Q: The target is the DUF4871 domain-containing protein from Fictibacillus phosphorivorans.

Target sequence: MKGSISFFILAIAFLMGCTSEEVSKKEVNKETALPLEISNTVNESDIQSIDWNNTATSFNTGTRSDMVGNKLKIGIIAPELKAKKIDKWMWHFWGIKEGKLMIVGYNKKSSTVSPVLYDVDSKKNYWTKDGLGSEVNGADSHIPSNVLLNESGKWAFLVYIDNELFDILVMDLK

Starting binder: NILESLVYKIGFSNKEEIEKEYLKLVKEKGVDIKEAKFFFKIAFSYSDKAMKEFEKEIKSPKYKKAAKILEELLEKILQ

Structure prediction before any mutation:
């Protein structure tokens, strides 16, 4: 009596779509839409240009901490490169001192586009910062940040400055 | 600035133990405990406000001694 009727009623309600149709419409309309700026900037050719075999390397710019990234273009100082954990990542940039930063994450396995930067006060990821910080650690500019990624594995970080693709970092997150 | 990069490299996993050793060194060197606690708080906080304040105060003469003690401690831990 308990299992058969309860399972059947739950399955019918789910399949008839009242809950899923309503949830889908609400979530798509309210939460899943990419900001217009992101959808206008990130295009399929940028994603198709990802070289998954060109993984970020460790390099040093004369500091006590090695950076991980693309040597003399983008470098990151962080305690570890780990998913599902909020950590501070300091981004370093060469060849650019000013501009609006956008960081777009792309997970190879799930084929998902996601924000990378994380705001601990609002508990939400975000995509952009309106400017770059000063010279530091031998770089022309930098951004201190918190980062949170919800999946491990191989990621590409598509980095845009003033809506123009600056570089792509490919990294493994544990 | 080398201290800032050390803070980002060390992360937050051992924050409580690092603070304990830091404040011990602060007391030994006669540095103001309230100033040192505040400086540690902004260095090891996730908040955007604290990160912005840390970038400002790391260059401040007010926290020069507190910052030097922290820098030396983190260098030893990361050796």
């Amino acid at each position: 009596m308990k299992g058969s009727i309860s399972f059947f009623i739950l399955a019918i309600a789910f399949l008839m779509g009242c809950t899923s149709e309503e949830v889908s419409k609400k979530e798509v309309n309210k939460e899943t839409a990419l900001p217009l700026e992101i959808s206008n900037t990130v295009n399929e050719s940028d994603i198709q240009s990802i070289d998954w075999n060109n993984t970020a390397t460790s390099f040093n710019t004369g500091t006590r901490s090695d950076m991980v990234g693309n040597k003399l273009k983008i470098g990151i100082i962080a305690p570890e490169l780990k998913a599902k954990k909020i950590d501070k990542w300091m981004w370093h940039f060469w060849g650019i001192k000013e501009g609006k930063l956008m960081i777009v994450g792309y997970n190879k396995k799930s084929s998902t586009v996601s924000p990378v930067l994380y705001d601990v006060d609002s508990k939400k990821n975000y995509w952009t910062k309106d400017g770059l910080g000063s010279e530091v650690n031998g770089a022309d500019s930098h951004i201190p940040s918190n980062v949170l990624l919800n999946e491990s594995g191989k990621w590409a970080f598509l980095v845009y400055i003033d809506n123009e693709l600056f570089d792509i970092l490919v990294m493994d997150l544990k | 600035n080398i201290l800032e990069s050390l803070v980002y490299k060390i992360g937050f996993s051992n924050k409580e133990e690092i603070e304990k050793e830091y404040l011990k060194l602060v007391k030994e060197k006669g540095v103001d405990i309230k100033e040192a606690k505040f400086f540690f708080k902004i260095a090891f906080s996730y908040s955007d406000k604290a990160m912005k304040e840390f970038e400002k105060e790391i260059k401040s003469p007010k926290y020069k001694k507190a910052a030097k003690i922290l820098e030396e401690l983190l260098e030893k831990i990361l050796q």

A: All the structures and outcomes here are computed, with each predicted complex judged at its interface, and none is measured.

Q: Is A43L+Y46I+D48S favourable or unfavourable for binding?

A: Unfavourable, by prediction, so the starting design remains the running best. Originally, the binder's A43 makes a backbone hydrogen bond to target K88, and D48 sits near the like-charged target D119. Loop residue Y46 rests against target I86, D87 and V120 and hydrogen-bonds to I86 and N146. The variant has no reliable placement, so its contacts cannot explain the loss.

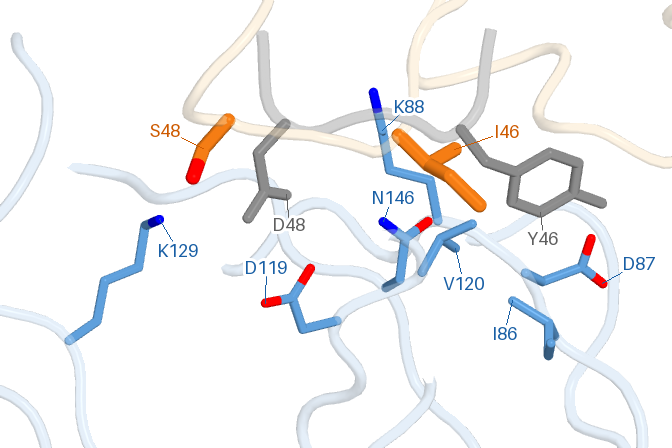
Y46I and D48S near target I86, D87 and D119, with old side chains gray, new ones orange and target residues blue. Dashes in these pictures mark polar contacts in a single prediction; the text follows the consensus of the predictions, so the two can differ.

Q: Does E4L+I10V+D32N+Y46K lose affinity for the target?

A: No, it gains greatly in predicted affinity and becomes the running best. In helix 1, leucine replaces glutamate against target M90, plausibly a better match for that nonpolar side chain. K46 keeps the tyrosine's hydrogen bonds and its packing on target I86 and V120. Position 10 still only grazes the target, and 32 stays clear. The binder's N1 and S5 also gain hydrogen bonds to target N137. No single change can take the credit.

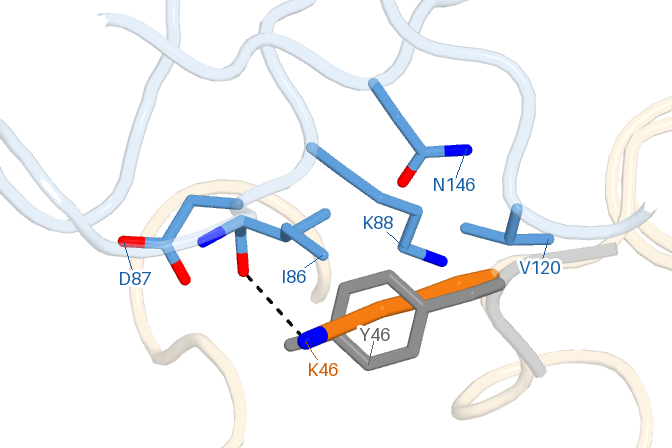
Y46K beside target I86, V120 and N146.

Q: Does S5T+G11S+M51F+E55N tend to improve or spoil binding?

A: It is predicted to spoil it badly. In the running best, S5 hydrogen-bonds to target N137 and G11 skims target P79. From helix 4, M51 lies against target K88 and S145, while E55 hydrogen-bonds to target H142. The variant cannot be placed with confidence, leaving the cause open.

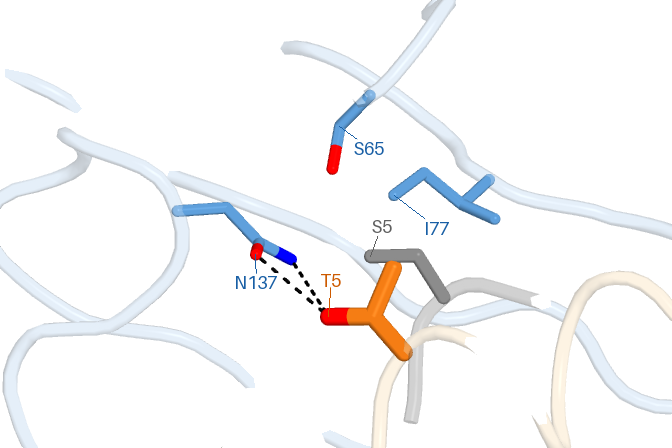
S5T near target S65, I77 and N137.

Q: Is I2E+K37E+K59E likely to be harmful to binding?

A: No, it is predicted to help, and it becomes the running best. I2 only leaned on target R64, whereas E2 also touches target T63 and hydrogen-bonds to the R64 backbone. An acid may suit this basic neighbourhood. The binder's K9 gains a hydrogen bond to the backbone of target A78. Positions 37 and 59 make no lasting contact, but their charge reversals could contribute.

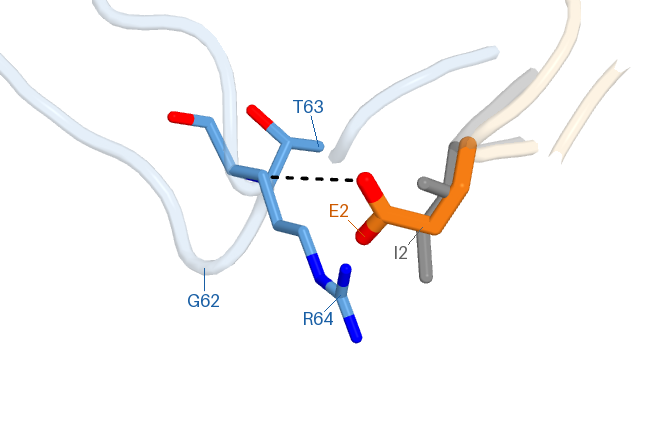
I2E beside target G62, T63 and R64.

Q: What consequence does K46R have for binding?

A: Predicted binding becomes much weaker. Arginine keeps the hydrogen bonds to target I86 and N146 but gives up lysine's packing against V120 and N146. Its broad tip may fit this spot less well, despite the identical charge. A new salt bridge from the binder's E71 to target R64 does not compensate.

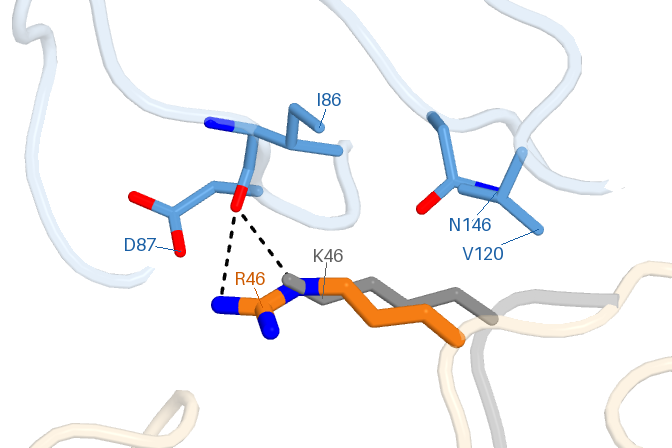
K46R among target I86, D87, V120 and N146.

Q: Does E2K+G11N+E55R reduce how well the binder holds on?

A: Yes, the modelled hold is greatly reduced, and no dependable pose emerges. The acids that met target R64 and H142 both become bases, while the glycine near target P79 gains a side chain. Repulsion is plausible, but this design cannot separate the causes.

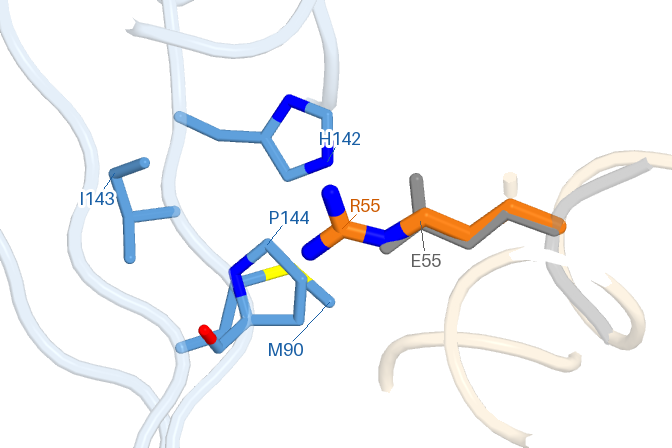
E55R, laid onto the earlier pose, near target M90, H142 and P144.

Q: Is K9M favourable or unfavourable?

A: The prediction is unfavourable. Methionine cannot make lysine's hydrogen bond to the backbone of target A78, and it only brushes the surrounding surface. The binder's N1 and E2 lose their hydrogen bonds too, and E75 loses its salt bridge to target R64, suggesting that helix 1 and its neighbours sit differently.

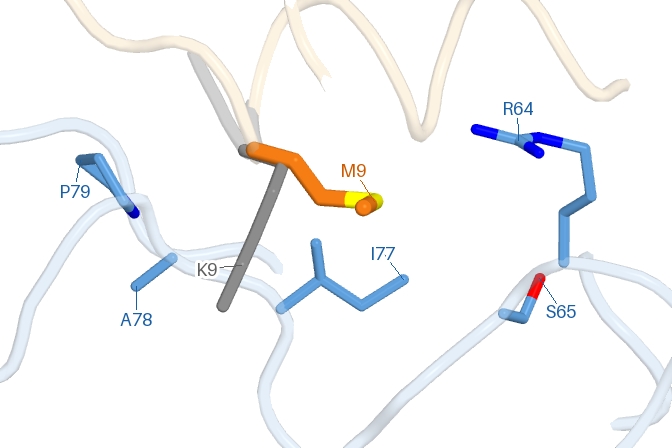
K9M near target R64, I77, A78 and P79.

Q: Does E2M+L6I+M51Y lose affinity?

A: Yes, predicted affinity falls. M2 still touches target R64 but drops the hydrogen bond, and I6 loses leucine's faint contact with target S65. Y51 turns from target K88 and S145 toward M90 and P144, and hydrogen-bonds to H142. Meanwhile, the binder's E55 loses its bond to H142 and L4 leaves M90, so the larger ring may be displacing useful contacts.

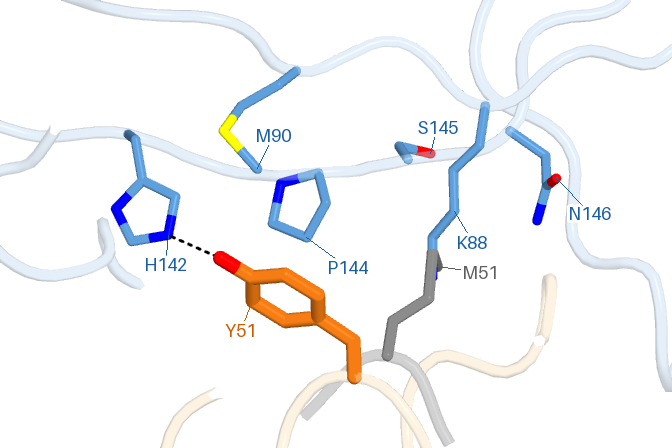
M51Y among target K88, M90, H142 and P144.

Q: Does E2S+S5T+G11W+S13D improve or spoil binding?

A: The model has it spoiling binding severely, with no trustworthy placement. The changes alter the binder's hydrogen-bonding partners for target R64, N137 and K85, and put a bulky tryptophan where glycine lay near target P79. Which of these matters is unresolved.

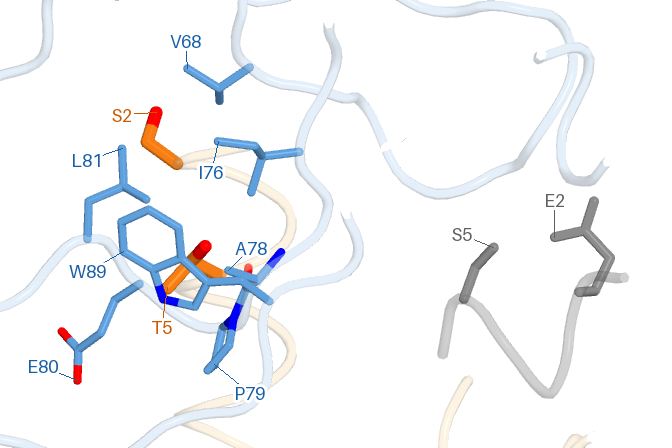
S5T and E2S, laid onto the earlier pose, with target A78, P79 and W89.

Q: Is N1D+E2M+Y8F+E75L likely to be harmful?

A: Yes, very harmful in the prediction. D1 still hydrogen-bonds to target N137, and F8 keeps an aromatic ring against target K88, W89 and M90. However, M2 loses the hydrogen bond to target R64, and L75, in helix 5, loses the salt bridge to it. Removing both acids around that arginine may be costly. The binder's S45 and K46 also lose bonds to target K88 and I86, respectively.

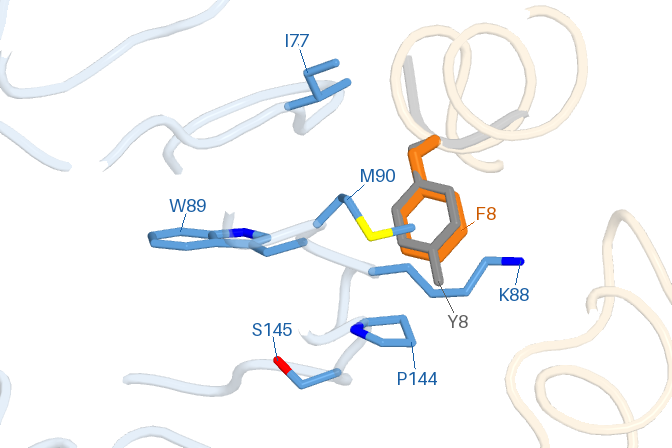
Y8F against target K88, W89, M90 and P144.

Q: What does K9I do to binding?

A: Binding is expected to weaken. Isoleucine packs against target D66 and I77 in place of lysine's hydrogen bond to A78. As with methionine, the binder's N1 and E2 lose their hydrogen bonds, suggesting that a nonpolar residue here unsettles the start of helix 1.

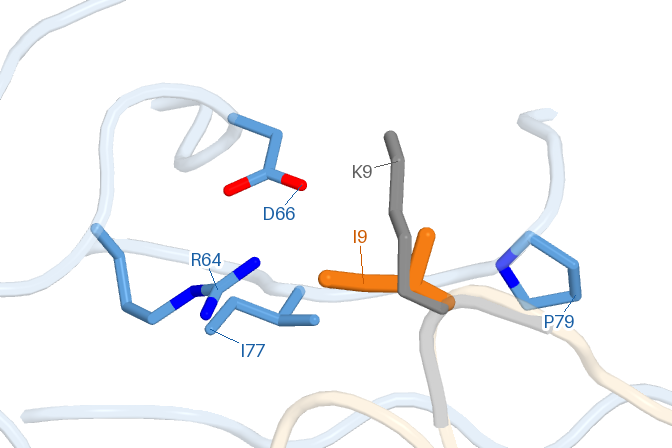
K9I near target D66 and I77, with the old binder laid onto the new pose.

Q: Does E2Q+S5R+E55K reduce the binder's hold?

A: Yes, the computed hold drops sharply. The acid beside target R64 becomes neutral, the small serine at target N137 becomes a long base, and the acid at target H142 reverses charge. The added positive charge may be unwelcome, but the pose is too uncertain to tell.

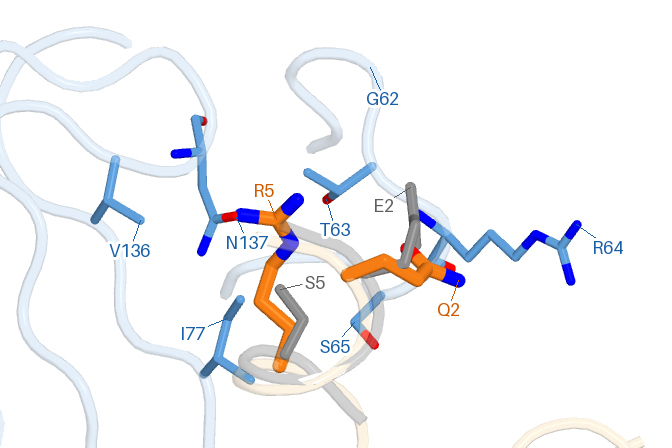
S5R and E2Q, laid onto the earlier pose, near target R64 and N137.

Q: Is F12I+D48I+E55D favourable or unfavourable?

A: Strongly unfavourable, as modelled, and again without a reliable pose. F12 had rested on target K88, while D48 only skimmed target Y126. Aspartate preserves the charge at 55 but may be too short to reach target H142. The other changes prevent a firm conclusion.

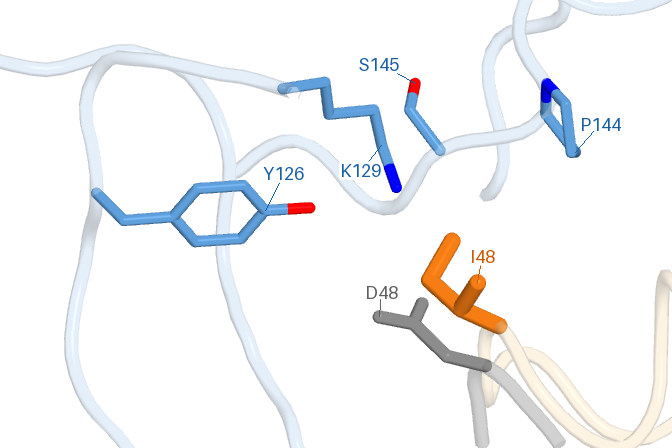
D48I, laid onto the earlier pose, near target Y126 and K129.

Q: Does E55R alone lose affinity?

A: Yes, the predicted loss is large. Glutamate both packs against and hydrogen-bonds to target H142, and replacing it with arginine is enough to leave no convincing pose. The histidine probably needs a hydrogen-bond acceptor here. This change could by itself account for the result of E2K+G11N+E55R.

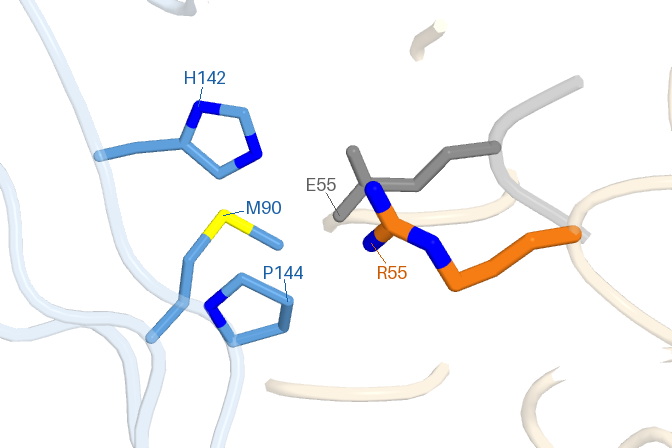
E55R near target M90, H142 and P144.

Q: Does F12S tend to improve or spoil binding?

A: It improves predicted binding and becomes the running best. This loop position gives up phenylalanine's packing on target K88, and serine only grazes target K85 and D87. The binder's K46 now packs against K88, so removing the ring may let the neighbouring loop settle better. K9 loses its hydrogen bond to target A78, which suggests that bond is dispensable.

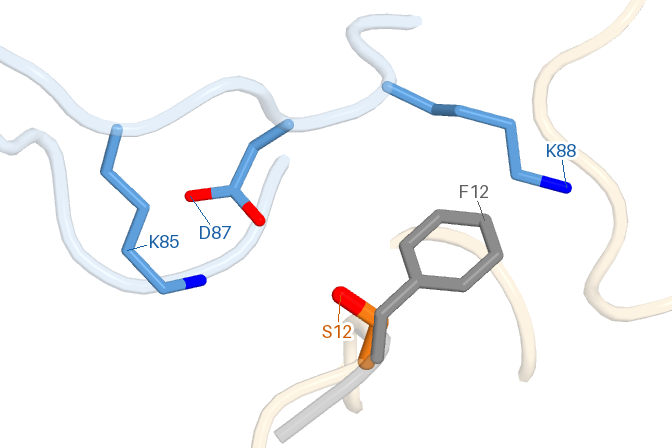
F12S near target K85, D87 and K88.

Q: Is N1V+L4M+V7T likely to be harmful?

A: No, it is predicted to be about neutral, and the running best stays. M4 covers target M90 as leucine did. V1 loses the backbone hydrogen bond to target N137, and T7 loses a faint contact with target K88. These losses may be minor, or offset by the binder's M51 now reaching target P144.

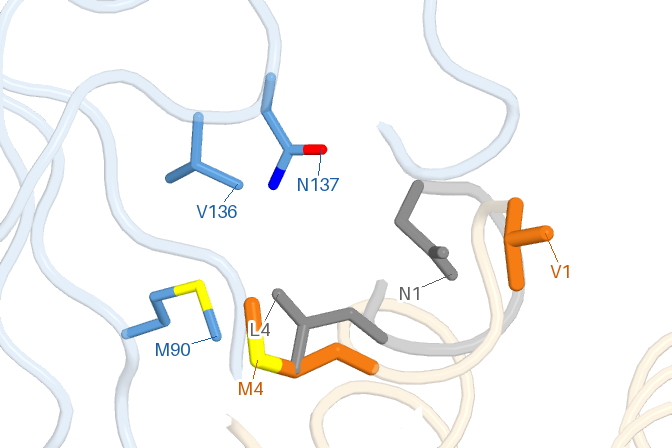
L4M and N1V near target M90, V136 and N137.

Q: What consequence does Y8H have?

A: Modelled binding becomes far weaker. Tyrosine reaches from helix 1 across target I77, K88, W89, M90 and P144. The smaller, more polar histidine loses I77 and P144, and probably fills this largely nonpolar patch poorly. The binder's N1 and E2 also lose hydrogen bonds to the target, although E2 gains a salt bridge to R64.

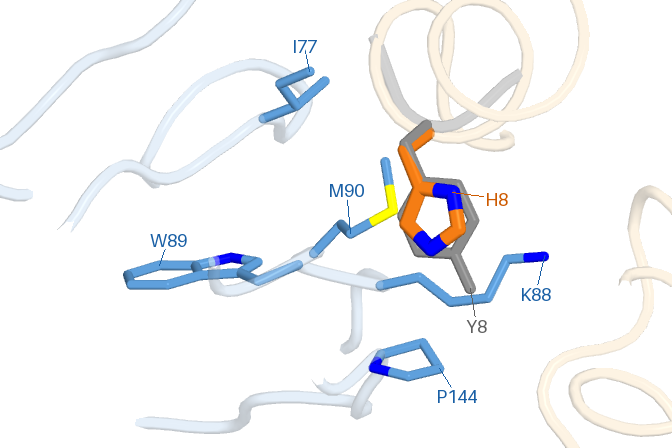
Y8H among target I77, K88, W89, M90 and P144.

Q: Does E2S+S5H+K9I+K46S reduce the hold?

A: Yes, greatly, according to the prediction. S2 scarcely reaches target R64, and H5 trades the hydrogen bond to target N137 for packing on R64 and I77. I9 moves from target S65 to D66 and I77. S46 retains target V120 and the backbone bond to N146 but loses I86 and K88, probably because it is too short. The blame cannot be pinned on one change.

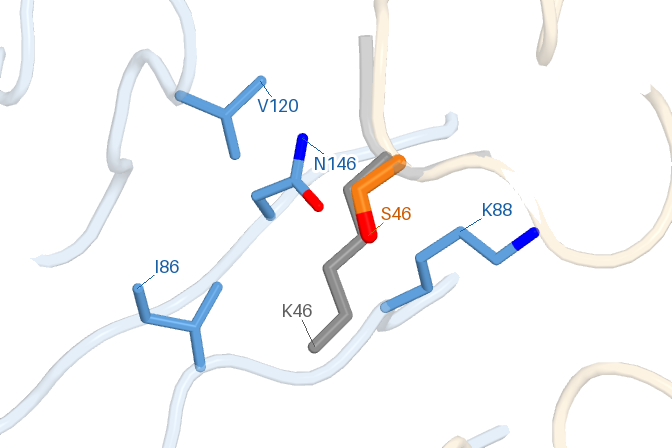
K46S near target I86, K88, V120 and N146.

Q: Which design is best overall?

A: The one carrying I2E+E4L+I10V+F12S+D32N+K37E+Y46K+K59E. It has a confidently modelled interface and is predicted to bind far better than the starting design.

Final sequence: NELLSLVYKVGSSNKEEIEKEYLKLVKEKGVNIKEAEFFFKIAFSKSDKAMKEFEKEIESPKYKKAAKILEELLEKILQ

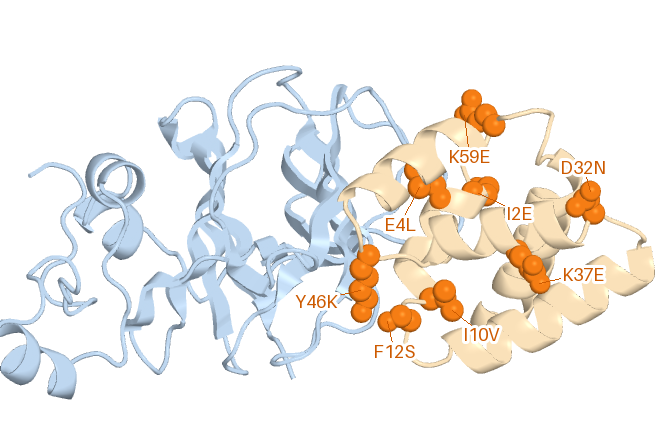
The final complex, with the target pale blue, the binder pale orange and side chains that differ from the start as orange spheres.

Q: What does this target want from a binder?

A: The predictions favour a large aromatic at binder position 8 over target W89 and M90, and a glutamate at 55 for target H142. They favour lysine at 46, lying along target I86, K88 and V120, beside backbone hydrogen bonds from binder positions 43 and 45 to K88. Lysine also suits position 9, and a small serine does better than phenylalanine at 12.

With less certainty, because these positions changed only alongside others, they favour acids at 2 and 75 around target R64, leucine or methionine at 4 against M90, serine at 5 for N137, and methionine at 51 against K88 and S145.

They argue against histidine at 8, methionine or isoleucine at 9, and arginine at 46 or 55, each of which weakens predicted binding on its own.